# Supplementary Note: Single-Substitution Analysis of a Nanobody Modelled Against a Bacterial HD-GYP Domain-Containing Protein

## Sequences and target site

The target was an HD-GYP domain-containing protein from bacteria, a family best known for enzymes that break down the signalling molecule cyclic di-GMP. The binder was a nanobody of 121 residues.

Target sequence: MEVERTLFRKYVVHSLNDLKSRCNYLFSHCLNVSNITVSIGKRLDNGQVELNALELAGILHDIGKTRICSEILNKTGELTSDEWQTIKRHPEIGYVMLVNIEGMSKIAEGILFHHEQYDGSGYPLGLKGGQIPLFSRIIAVADAYDAMTANRPYRKKMTSKAAIEELIRCSGRQFDPEIVKVFLQAYNNHEIMYTM

Starting nanobody sequence: QVQLVETGGGLVQPGGSLRLSCAASGFNFGENGMGWARQVPGKGLEWVSYINYRGTTSYQDSVKGRFTISRDNAKSTVYLQMNSLKPEDTAVYYCATERYYAYEPRPERSWGQGTQVTVSS

Predicted structure:
């Protein structure tokens, strides 16, 4: 309780405000991802401490982007390879921002690996299957779903049906098949909420 | 609009050679990596070779030493030289590129229509 309030006051509020000021769609994205990850987490287990940590991991998963220059972060056209390599650092940057804060190590780990792919083709380490932390496997599904269903620069949103078909197509490759299954259960029970 | 057009497929005897070409348009070719994948009959799509924008290459183990990927940025073309061909190299070969955007968590991948390579005596 006291540790969670301290972490919230000192870091989360400032970091979210910084994200909002840098890129408004990232703020909405992080809120949506948090809501989706919690909906998945509720169906996987009922530990309140784990759900609170999962909620924070969802909110903070892109926090490392606060350290990326605004010109790259807000670029709407194609990235150069060097710009892409800069963007790819955000999980590691987010990890470093959080790992030494008391009570945040599990959240930081979940963020570090949230772009790992279940088949081992992700980054930063190429972890495969169960080597990928559970929080990271949950965030990966939530992140992809929101990215497909939200309006983005130069891309109109996909329908929920099209996004679900894509999640199913990538199950066992990009995504943990158990997490996709649980997401579908939550979706079919009207537990997946949209914001903004 | 991204267009990738493969040519150079055909029928060849085991031990023979083919050179595939992929003419690219509709994106910044010089800033993007290019690759080849293949659809082997009865199997899924598998990666074959990749070349990044600086010219650094990588290959699937089964083709190392036999296949060479190269690019000509002035012609916006990527090539796959295939030597010492084996029957198991029989596949539809696809040219591909990945494009990256700050607001997308995954690269946007574009594919050509494919060209058939058949290795048979």
């Amino acid at each position: 309780m006291e540790v969670e309030r301290t972490l919230f006051r000192k870091y989360v509020v400032h970091s979210l405000n910084d994200l909002k000021s840098r890129c408004n769609y990232l703020f909405s994205h992080c809120l949506n991802v948090s809501n989706i990850t919690v909906s998945i987490g509720k169906r996987l287990d009922n530990g309140q401490v784990e759900l609170n940590a999962l909620e924070l991991a969802g909110i903070l998963h892109d926090i490392g982007k606060t350290r990326i220059c605004s010109e790259i972060l807000n670029k709407t056209g194609e990235l150069t390879s060097d710009e892409w390599q800069t963007i790819k650092r955000h999980p590691e940057i987010g990890y470093v921002m959080l790992v030494n804060i008391e009570g945040m190590s599990k959240i930081a780990e979940g963020i570090l690996f949230h772009h790992e792919q279940y088949d081992g083709s992700g980054y930063p380490l190429g972890l495969k299957g169960g080597q990928i932390p559970l929080f990271s496997r949950i965030i990966a599904v939530a992140d992809a779903y929101d990215a497909m269903t939200a309006n983005r620069p130069y891309r109109k949103k996909m329908t929920s049906k099209a996004a679900i078909e894509e999640l199913i197509r990538c199950s066992g490759r990009q995504f943990d098949p158990e997490i996709v299954k649980v997401f579908l259960q939550a979706y079919n029970n009207h537990e997946i909420m949209y914001t903004m | 609009q991204v267009q990738l057009v493969e040519t150079g497929g055909g029928l060849v005897q085991p031990g023979g050679s083919l050179r595939l070409s992929c003419a690219a348009s509709g994106f910044n070719f010089g800033e993007n990596g290019m690759g080849w994948a293949r659809q082997v009959p009865g199997k899924g799509l598998e990666w074959v070779s990749y070349i990044n924008y600086r010219g650094t290459t990588s290959y699937q183990d089964s083709v190392k030493g036999r296949f060479t990927i190269s690019r000509d940025n002035a012609k916006s073309t990527v090539y796959l030289q295939m030597n010492s061909l084996k029957p198991e190299d029989t596949a539809v070969y696809y040219c591909a590129t990945e494009r990256y955007y700050a607001y997308e968590p995954r690269p946007e991948r574009s594919w050509g229509q494919g060209t058939q390579v058949t290795v048979s005596s």

Residues were numbered sequentially along each chain, not by an antibody numbering scheme. No laboratory measurement was made: the structures were modelled, and each effect was called from a structure prediction model's own judgement of the interface.

The target surface considered here was mixed in character. Helices supplied Tyr25, Trp84, Ala147, Met148 and Glu166, among others, while loops supplied Gly77, Glu78, Ser121, Tyr154 and Arg155. Acidic, basic, aromatic and small non-polar groups therefore lay close together. The starting nanobody could not be placed on this surface with confidence, so its contacts could not be read at the outset. Each mutant was compared with the baseline, meaning the best design up to that point.

## The CDR3 loop: Tyr103 and Ala102

The first mutant carried p.Tyr103Trp, in CDR3 of the starting nanobody. The model gave no dependable placement, so the contacts of Tyr103 were unknown. With p.Tyr103Trp applied, binding to the target was presumably maintained, and the baseline stayed as it was. Trp103 could not be placed reliably either, leaving the exchange of one aromatic side chain for a larger one without a structural explanation.

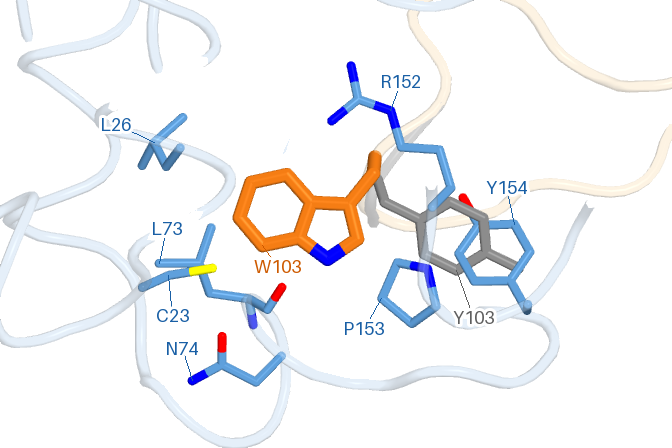
Close-up of p.Tyr103Trp, with the old side chain in gray, the new one in orange and target residues, including Tyr25, Leu73, Arg152 and Tyr154, in blue. Each close-up shows one of several predicted models, with close polar atoms joined by dashes; the text counts only contacts that most of the models share.

The neighbouring substitution p.Ala102Asp replaced a small non-polar side chain in CDR3 with an acidic one. The contacts of Ala102 were likewise unresolved. For the binder carrying p.Ala102Asp, association with the target was predicted to be disfavored relative to the baseline, which was retained. With Asp102 also lacking a trustworthy pose, no contact accounted for the result.

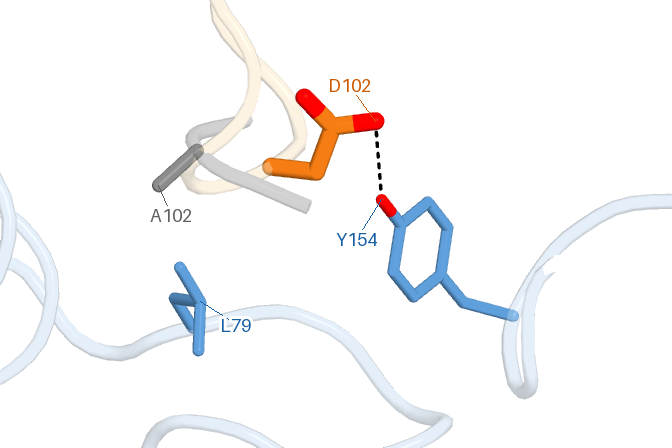
Close-up of p.Ala102Asp near target residues Leu79 and Tyr154, with the old binder laid onto the new pose.

## The CDR1 loop: Phe27 and Glu31

At the start of CDR1, p.Phe27Asp exchanged a large aromatic side chain for a short, negatively charged one. Nothing certain could be said of what Phe27 touched. In complex with the target, the p.Phe27Asp variant was predicted to be an affinity-reducing change and was not carried forward. The new pose was also uncertain, so the contacts offered no reason.

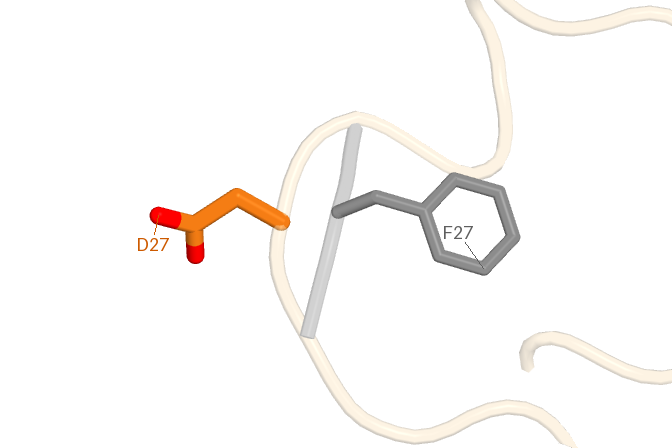
Close-up of p.Phe27Asp, with the old binder laid onto the new pose and no target residue close enough to be drawn.

Further along CDR1, p.Glu31Ile replaced an acidic side chain with a branched non-polar one. The contacts of Glu31 were unresolved. Affinity of the binder for the target following p.Glu31Ile, with the baseline as reference, was predicted to increase, and this mutant became the new baseline. A confident pose now appeared, in which Ile31 packed against the target's Glu78 and Thr80. Removing a negative charge from the neighbourhood of Glu78 probably helped.

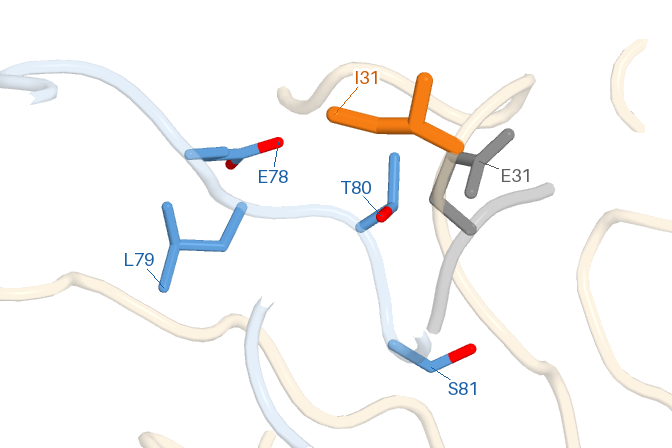
Close-up of p.Glu31Ile beside target residues Glu78, Leu79, Thr80 and Ser81.

## CDR3 at position 106

In this baseline, Arg106 of CDR3 packed against the target's Gln174. The substitution p.Arg106Tyr replaced its long, positively charged side chain with an aromatic one. With p.Arg106Tyr applied, binding to the target was presumably enhanced, and the mutant was adopted as the baseline. Tyr106 packed against the target's Met148 and Glu166 and hydrogen-bonded to Glu166. The whole pose shifted: Ile31 moved from Glu78 and Thr80 to Ser81, Trp47 reached Arg173 and Tyr50 reached Ser121, while Tyr53 left Thr80. An aromatic ring may have suited the non-polar surface at Met148, although the shift prevented a clean attribution to that contact.

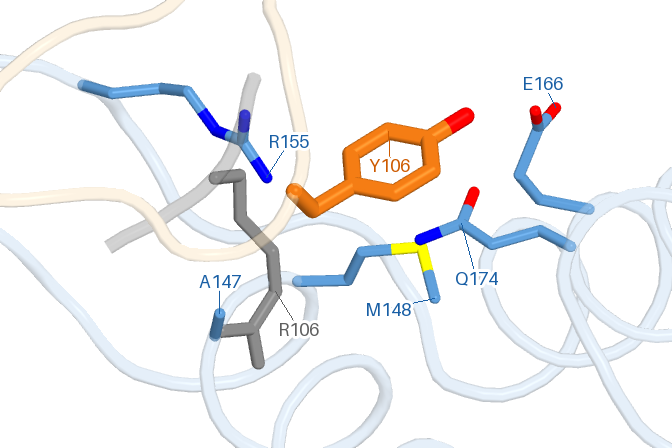
Close-up of p.Arg106Tyr with target residues Ala147, Met148, Arg155, Glu166 and Gln174, the old binder laid onto the new pose.

## CDR1 at position 32

Asn32, in CDR1, made only slight contact with the target's Glu78. The substitution p.Asn32Arg introduced a longer, positively charged side chain. For the binder carrying p.Asn32Arg, association with the target was predicted to be disfavored relative to the baseline, which was kept. Arg32 did pack against Glu78 and form a salt bridge with it, and Tyr53 gained contacts with Thr80 and Asp82. The pose shifted, however, and Asn28 lost its backbone hydrogen bond to Glu78, Ile31 its packing on Ser81 and Trp47 its packing on Arg173. The new salt bridge possibly did not repay those losses.

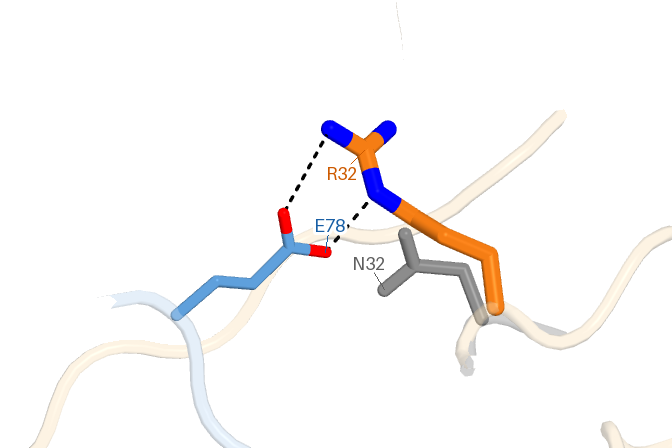
Close-up of p.Asn32Arg beside target residue Glu78, with the old binder laid onto the new pose.

## The CDR3 loop from Tyr100 to Tyr106

Pro105 packed against the target's Asp143 and Ala147. The substitution p.Pro105Gly removed its side chain altogether. In complex with the target, the p.Pro105Gly variant was predicted to be an affinity-enhancing change and became the baseline. Gly105 kept only light contact with His115, Asp143, Ala144 and Ala147, but neighbouring Tyr106 gained a backbone hydrogen bond to Arg155 and packing on Phe175. Glycine's small size and flexibility may have let the loop settle more closely.

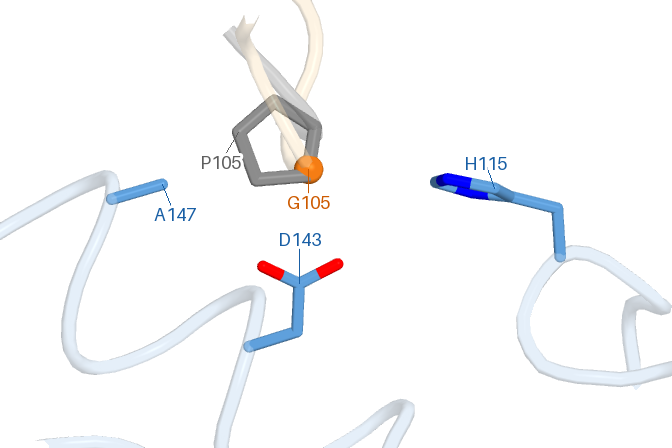
Close-up of p.Pro105Gly with target residues His115, Asp143 and Ala147.

Tyr103, now resolved, packed against the target's Tyr25 and Tyr154. The substitution p.Tyr103Glu put an acidic side chain there. Affinity of the binder for the target following p.Tyr103Glu, with the baseline as reference, was predicted to decrease, so the baseline was unchanged. Glu103 gained a salt bridge with Arg152 and hydrogen bonds to Tyr154, yet lay near the like-charged Asp143. Binder residue Glu104 gained contacts with Trp84, His90 and His115, while Tyr106 lost Phe175. Repulsion from Asp143 and the missing aromatic ring were plausible costs.

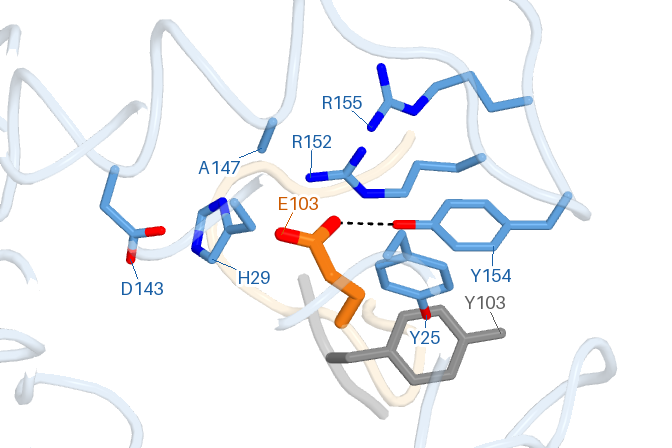
Close-up of p.Tyr103Glu among target residues including Tyr25, Asp143, Arg152 and Tyr154.

Glu104 formed a salt bridge with the target's Arg155. The substitution p.Glu104Gln kept a similar size but removed the charge. With p.Glu104Gln applied, binding to the target was presumably reduced, and the baseline stood. Gln104 was left with only a marginal contact to Arg155, which suggested that the negative charge mattered here.

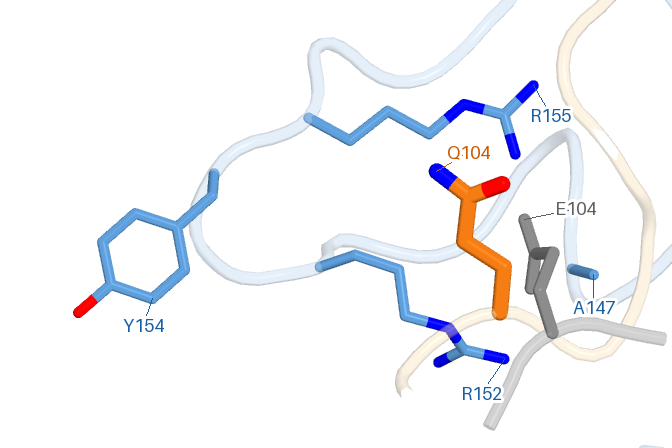
Close-up of p.Glu104Gln with target residues Ala147, Arg152, Tyr154 and Arg155.

Tyr100 packed against the target's Trp84. The substitution p.Tyr100Phe removed only its hydroxyl group. For the binder carrying p.Tyr100Phe, association with the target was predicted to be disfavored relative to the baseline, which was not replaced. Phe100 still packed against Trp84, and Ala102 gained a backbone hydrogen bond to Lys65, while Tyr106 lost Phe175. The direct contacts of the ring did not explain the decline.

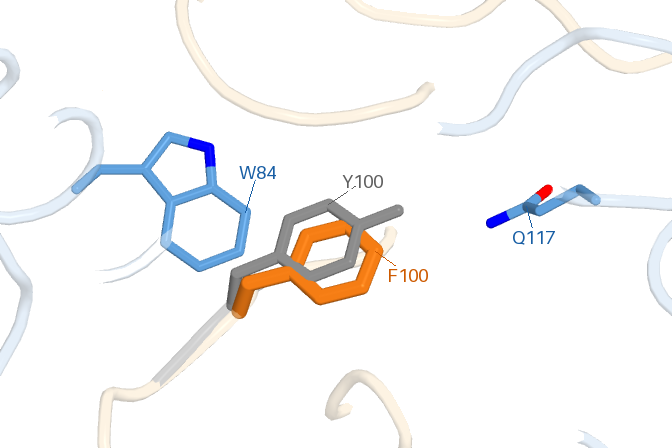
Close-up of p.Tyr100Phe with target residues Trp84 and Gln117.

Tyr106 packed against the target's Ala144, Met148, Glu166 and Phe175, hydrogen-bonded to Glu166 and made a backbone hydrogen bond to Arg155. The substitution p.Tyr106Phe tested its hydroxyl group. In complex with the target, the p.Tyr106Phe variant was predicted to be an affinity-neutral change, and the baseline was kept. Phe106 retained all the packing and the backbone bond but lost the bond to Glu166; Arg109 also lost a hydrogen bond to Gln174. The ring probably contributed more than the hydroxyl.

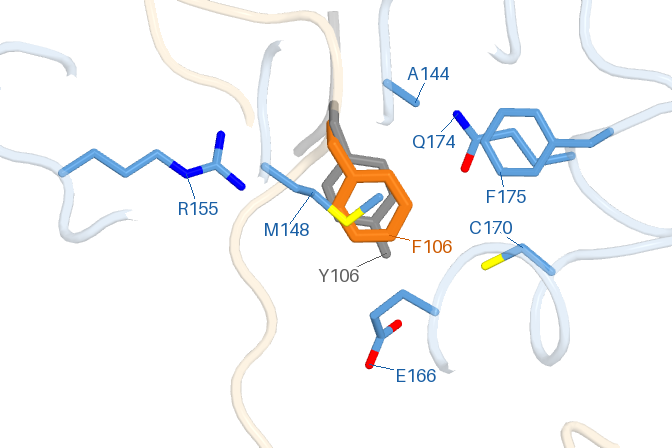
Close-up of p.Tyr106Phe with target residues including Met148, Arg155, Glu166 and Phe175.

The substitution p.Tyr103Trp was then examined in this resolved baseline, where Tyr103 packed against the target's Tyr25 and Tyr154. Affinity of the binder for the target following p.Tyr103Trp, with the baseline as reference, was predicted to be maintained, and the baseline did not change. Trp103 kept both contacts and added Thr76 and Arg152. Either aromatic side chain seemed able to fill this space.

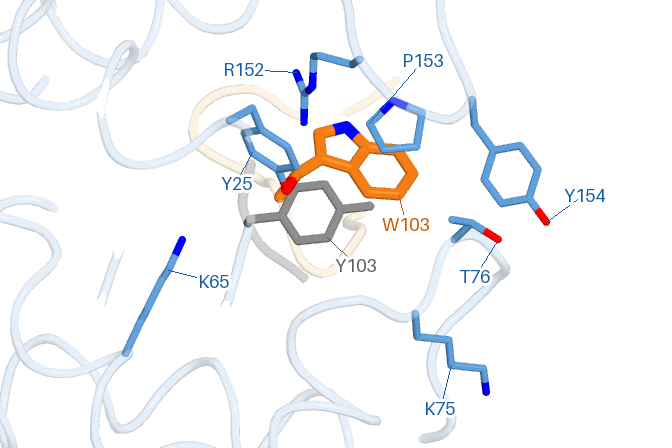
Close-up of p.Tyr103Trp with target residues including Tyr25, Thr76, Arg152 and Tyr154.

Gly105 lightly touched the target's His115, Asp143, Ala144 and Ala147. The substitution p.Gly105Tyr placed a bulky aromatic side chain there. With p.Gly105Tyr applied, binding to the target was presumably reduced, and glycine was retained. Tyr105 packed against His115 and Asp143, but Tyr106 lost its backbone bond to Arg155 and its packing on Phe175. Asn28 also exchanged its backbone bond to Glu78 for a side-chain bond to the backbone of Leu79. Bulk at position 105 probably disturbed its neighbour.

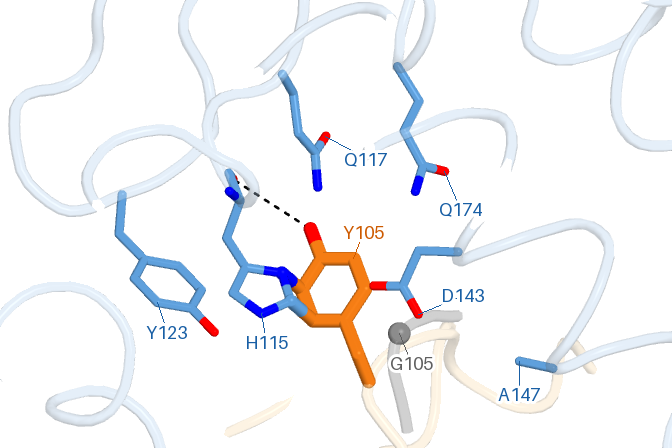
Close-up of p.Gly105Tyr with target residues including His115, Asp143, Ala147 and Gln174.

## CDR1 at position 27

Phe27 only grazed the target's Glu78. The substitution p.Phe27Ser introduced a small, uncharged polar side chain. For the binder carrying p.Phe27Ser, association with the target was predicted to be favored over the baseline, and the mutant took its place. Ser27 itself made no steady contact. Instead, Asn28 exchanged its backbone bond to Glu78 for a side-chain bond to the backbone of Leu79, Tyr100 formed a backbone-to-backbone bond with Leu79, and Arg99 packed against Glu78. Less bulk at position 27 may have allowed these neighbours to settle.

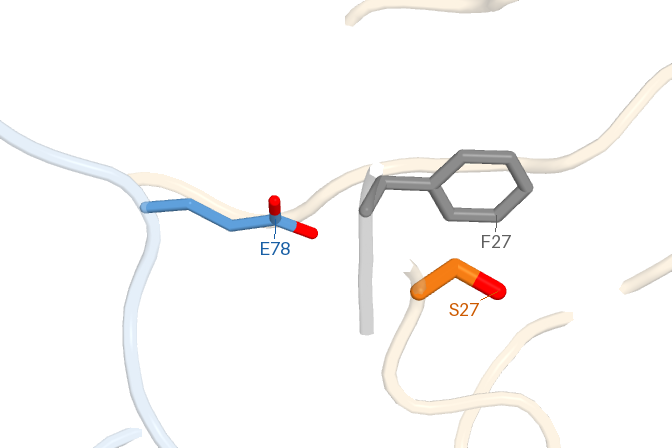
Close-up of p.Phe27Ser near target residue Glu78.

## CDR3 at position 101

Tyr101 packed against the target's Gly77 and Glu78. The substitution p.Tyr101Arg replaced its ring with a long, positively charged side chain. In complex with the target, the p.Tyr101Arg variant was predicted to be an affinity-reducing change, and the baseline was preserved. Arg101 hydrogen-bonded to the backbone of Thr76 and Gly77, Ile31 gained Leu79, and Glu98 formed a salt bridge with Arg173. Against this, Tyr100 lost its bond to Leu79, Tyr103 its packing on Arg155 and Tyr106 its packing on Gln174. Loss of the aromatic packing surface was a likely factor.

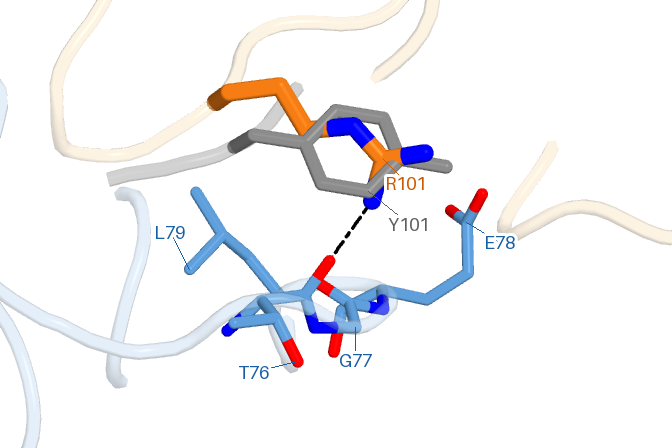
Close-up of p.Tyr101Arg with target residues Thr76, Gly77, Glu78 and Leu79.

## CDR1 at position 30

Gly30 had no steady contact with the target. The substitution p.Gly30Glu added a larger, acidic side chain. Affinity of the binder for the target following p.Gly30Glu, with the baseline as reference, was predicted to decrease, and Gly30 was kept. Glu30 brushed Ser81. Asn28 gained a backbone bond to Glu78, Glu98 a salt bridge with Arg173 and Tyr101 packing on Tyr154, but the same three CDR3 contacts were lost as with p.Tyr101Arg. The added bulk and charge may have unsettled the loops.

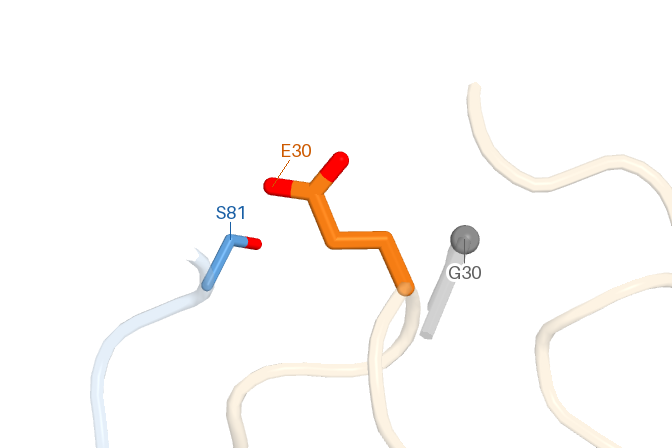
Close-up of p.Gly30Glu near target residue Ser81.

## The assembled interface

The best design combined p.Glu31Ile, p.Arg106Tyr, p.Pro105Gly and p.Phe27Ser. It was predicted to be far better than the starting nanobody, with a confidently modelled interface.

Best nanobody sequence: QVQLVETGGGLVQPGGSLRLSCAASGSNFGINGMGWARQVPGKGLEWVSYINYRGTTSYQDSVKGRFTISRDNAKSTVYLQMNSLKPEDTAVYYCATERYYAYEGYPERSWGQGTQVTVSS

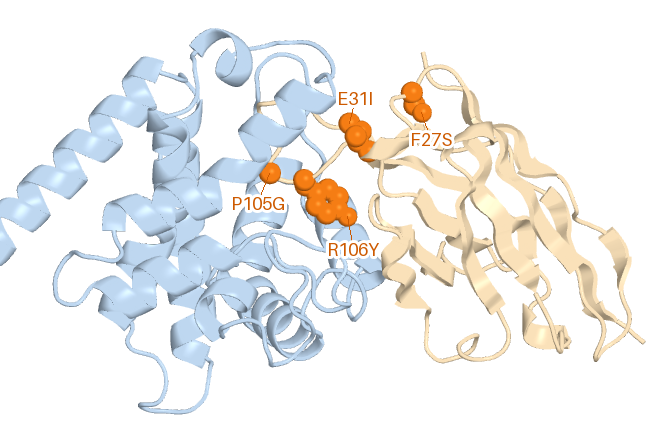
The whole complex, with the target in pale blue, the nanobody in pale orange and the side chains that differ from the start shown as orange spheres.

## What this target wants from a binder

The predictions favored a CDR3 rich in aromatic side chains. Position 103 accepted tyrosine or tryptophan beside the target's Tyr25 and Tyr154, but not glutamate. Position 106 favored an aromatic ring over arginine, with the hydroxyl apparently dispensable. Tyrosine was preferred to arginine at 101 and to phenylalanine at 100, the latter for unclear reasons. Glycine at 105 outperformed both proline and tyrosine, consistent with a need for little bulk there.

Charge had to match its surroundings. Glu104 was favored opposite the target's Arg155, and the modelled salt bridges of Arg99 with Glu78 and Arg109 with Glu166 followed the same logic, though neither arginine was varied. Added acid was disfavored at 27, 30, 102 and 103. Even a matching charge was no guarantee, as p.Asn32Arg showed.

In CDR1, the predictions favored isoleucine at 31, which finally packed on Ser81 and Trp84, serine at 27 and glycine at 30. Trp47 in the framework and Tyr50, Asn52, Tyr53, Thr56 and Ser58 in CDR2 completed the modelled interface, reaching the target's Arg173, Ser121, Lys88 and Asp119 among others. None of these was varied, so their importance remained an inference from contacts alone.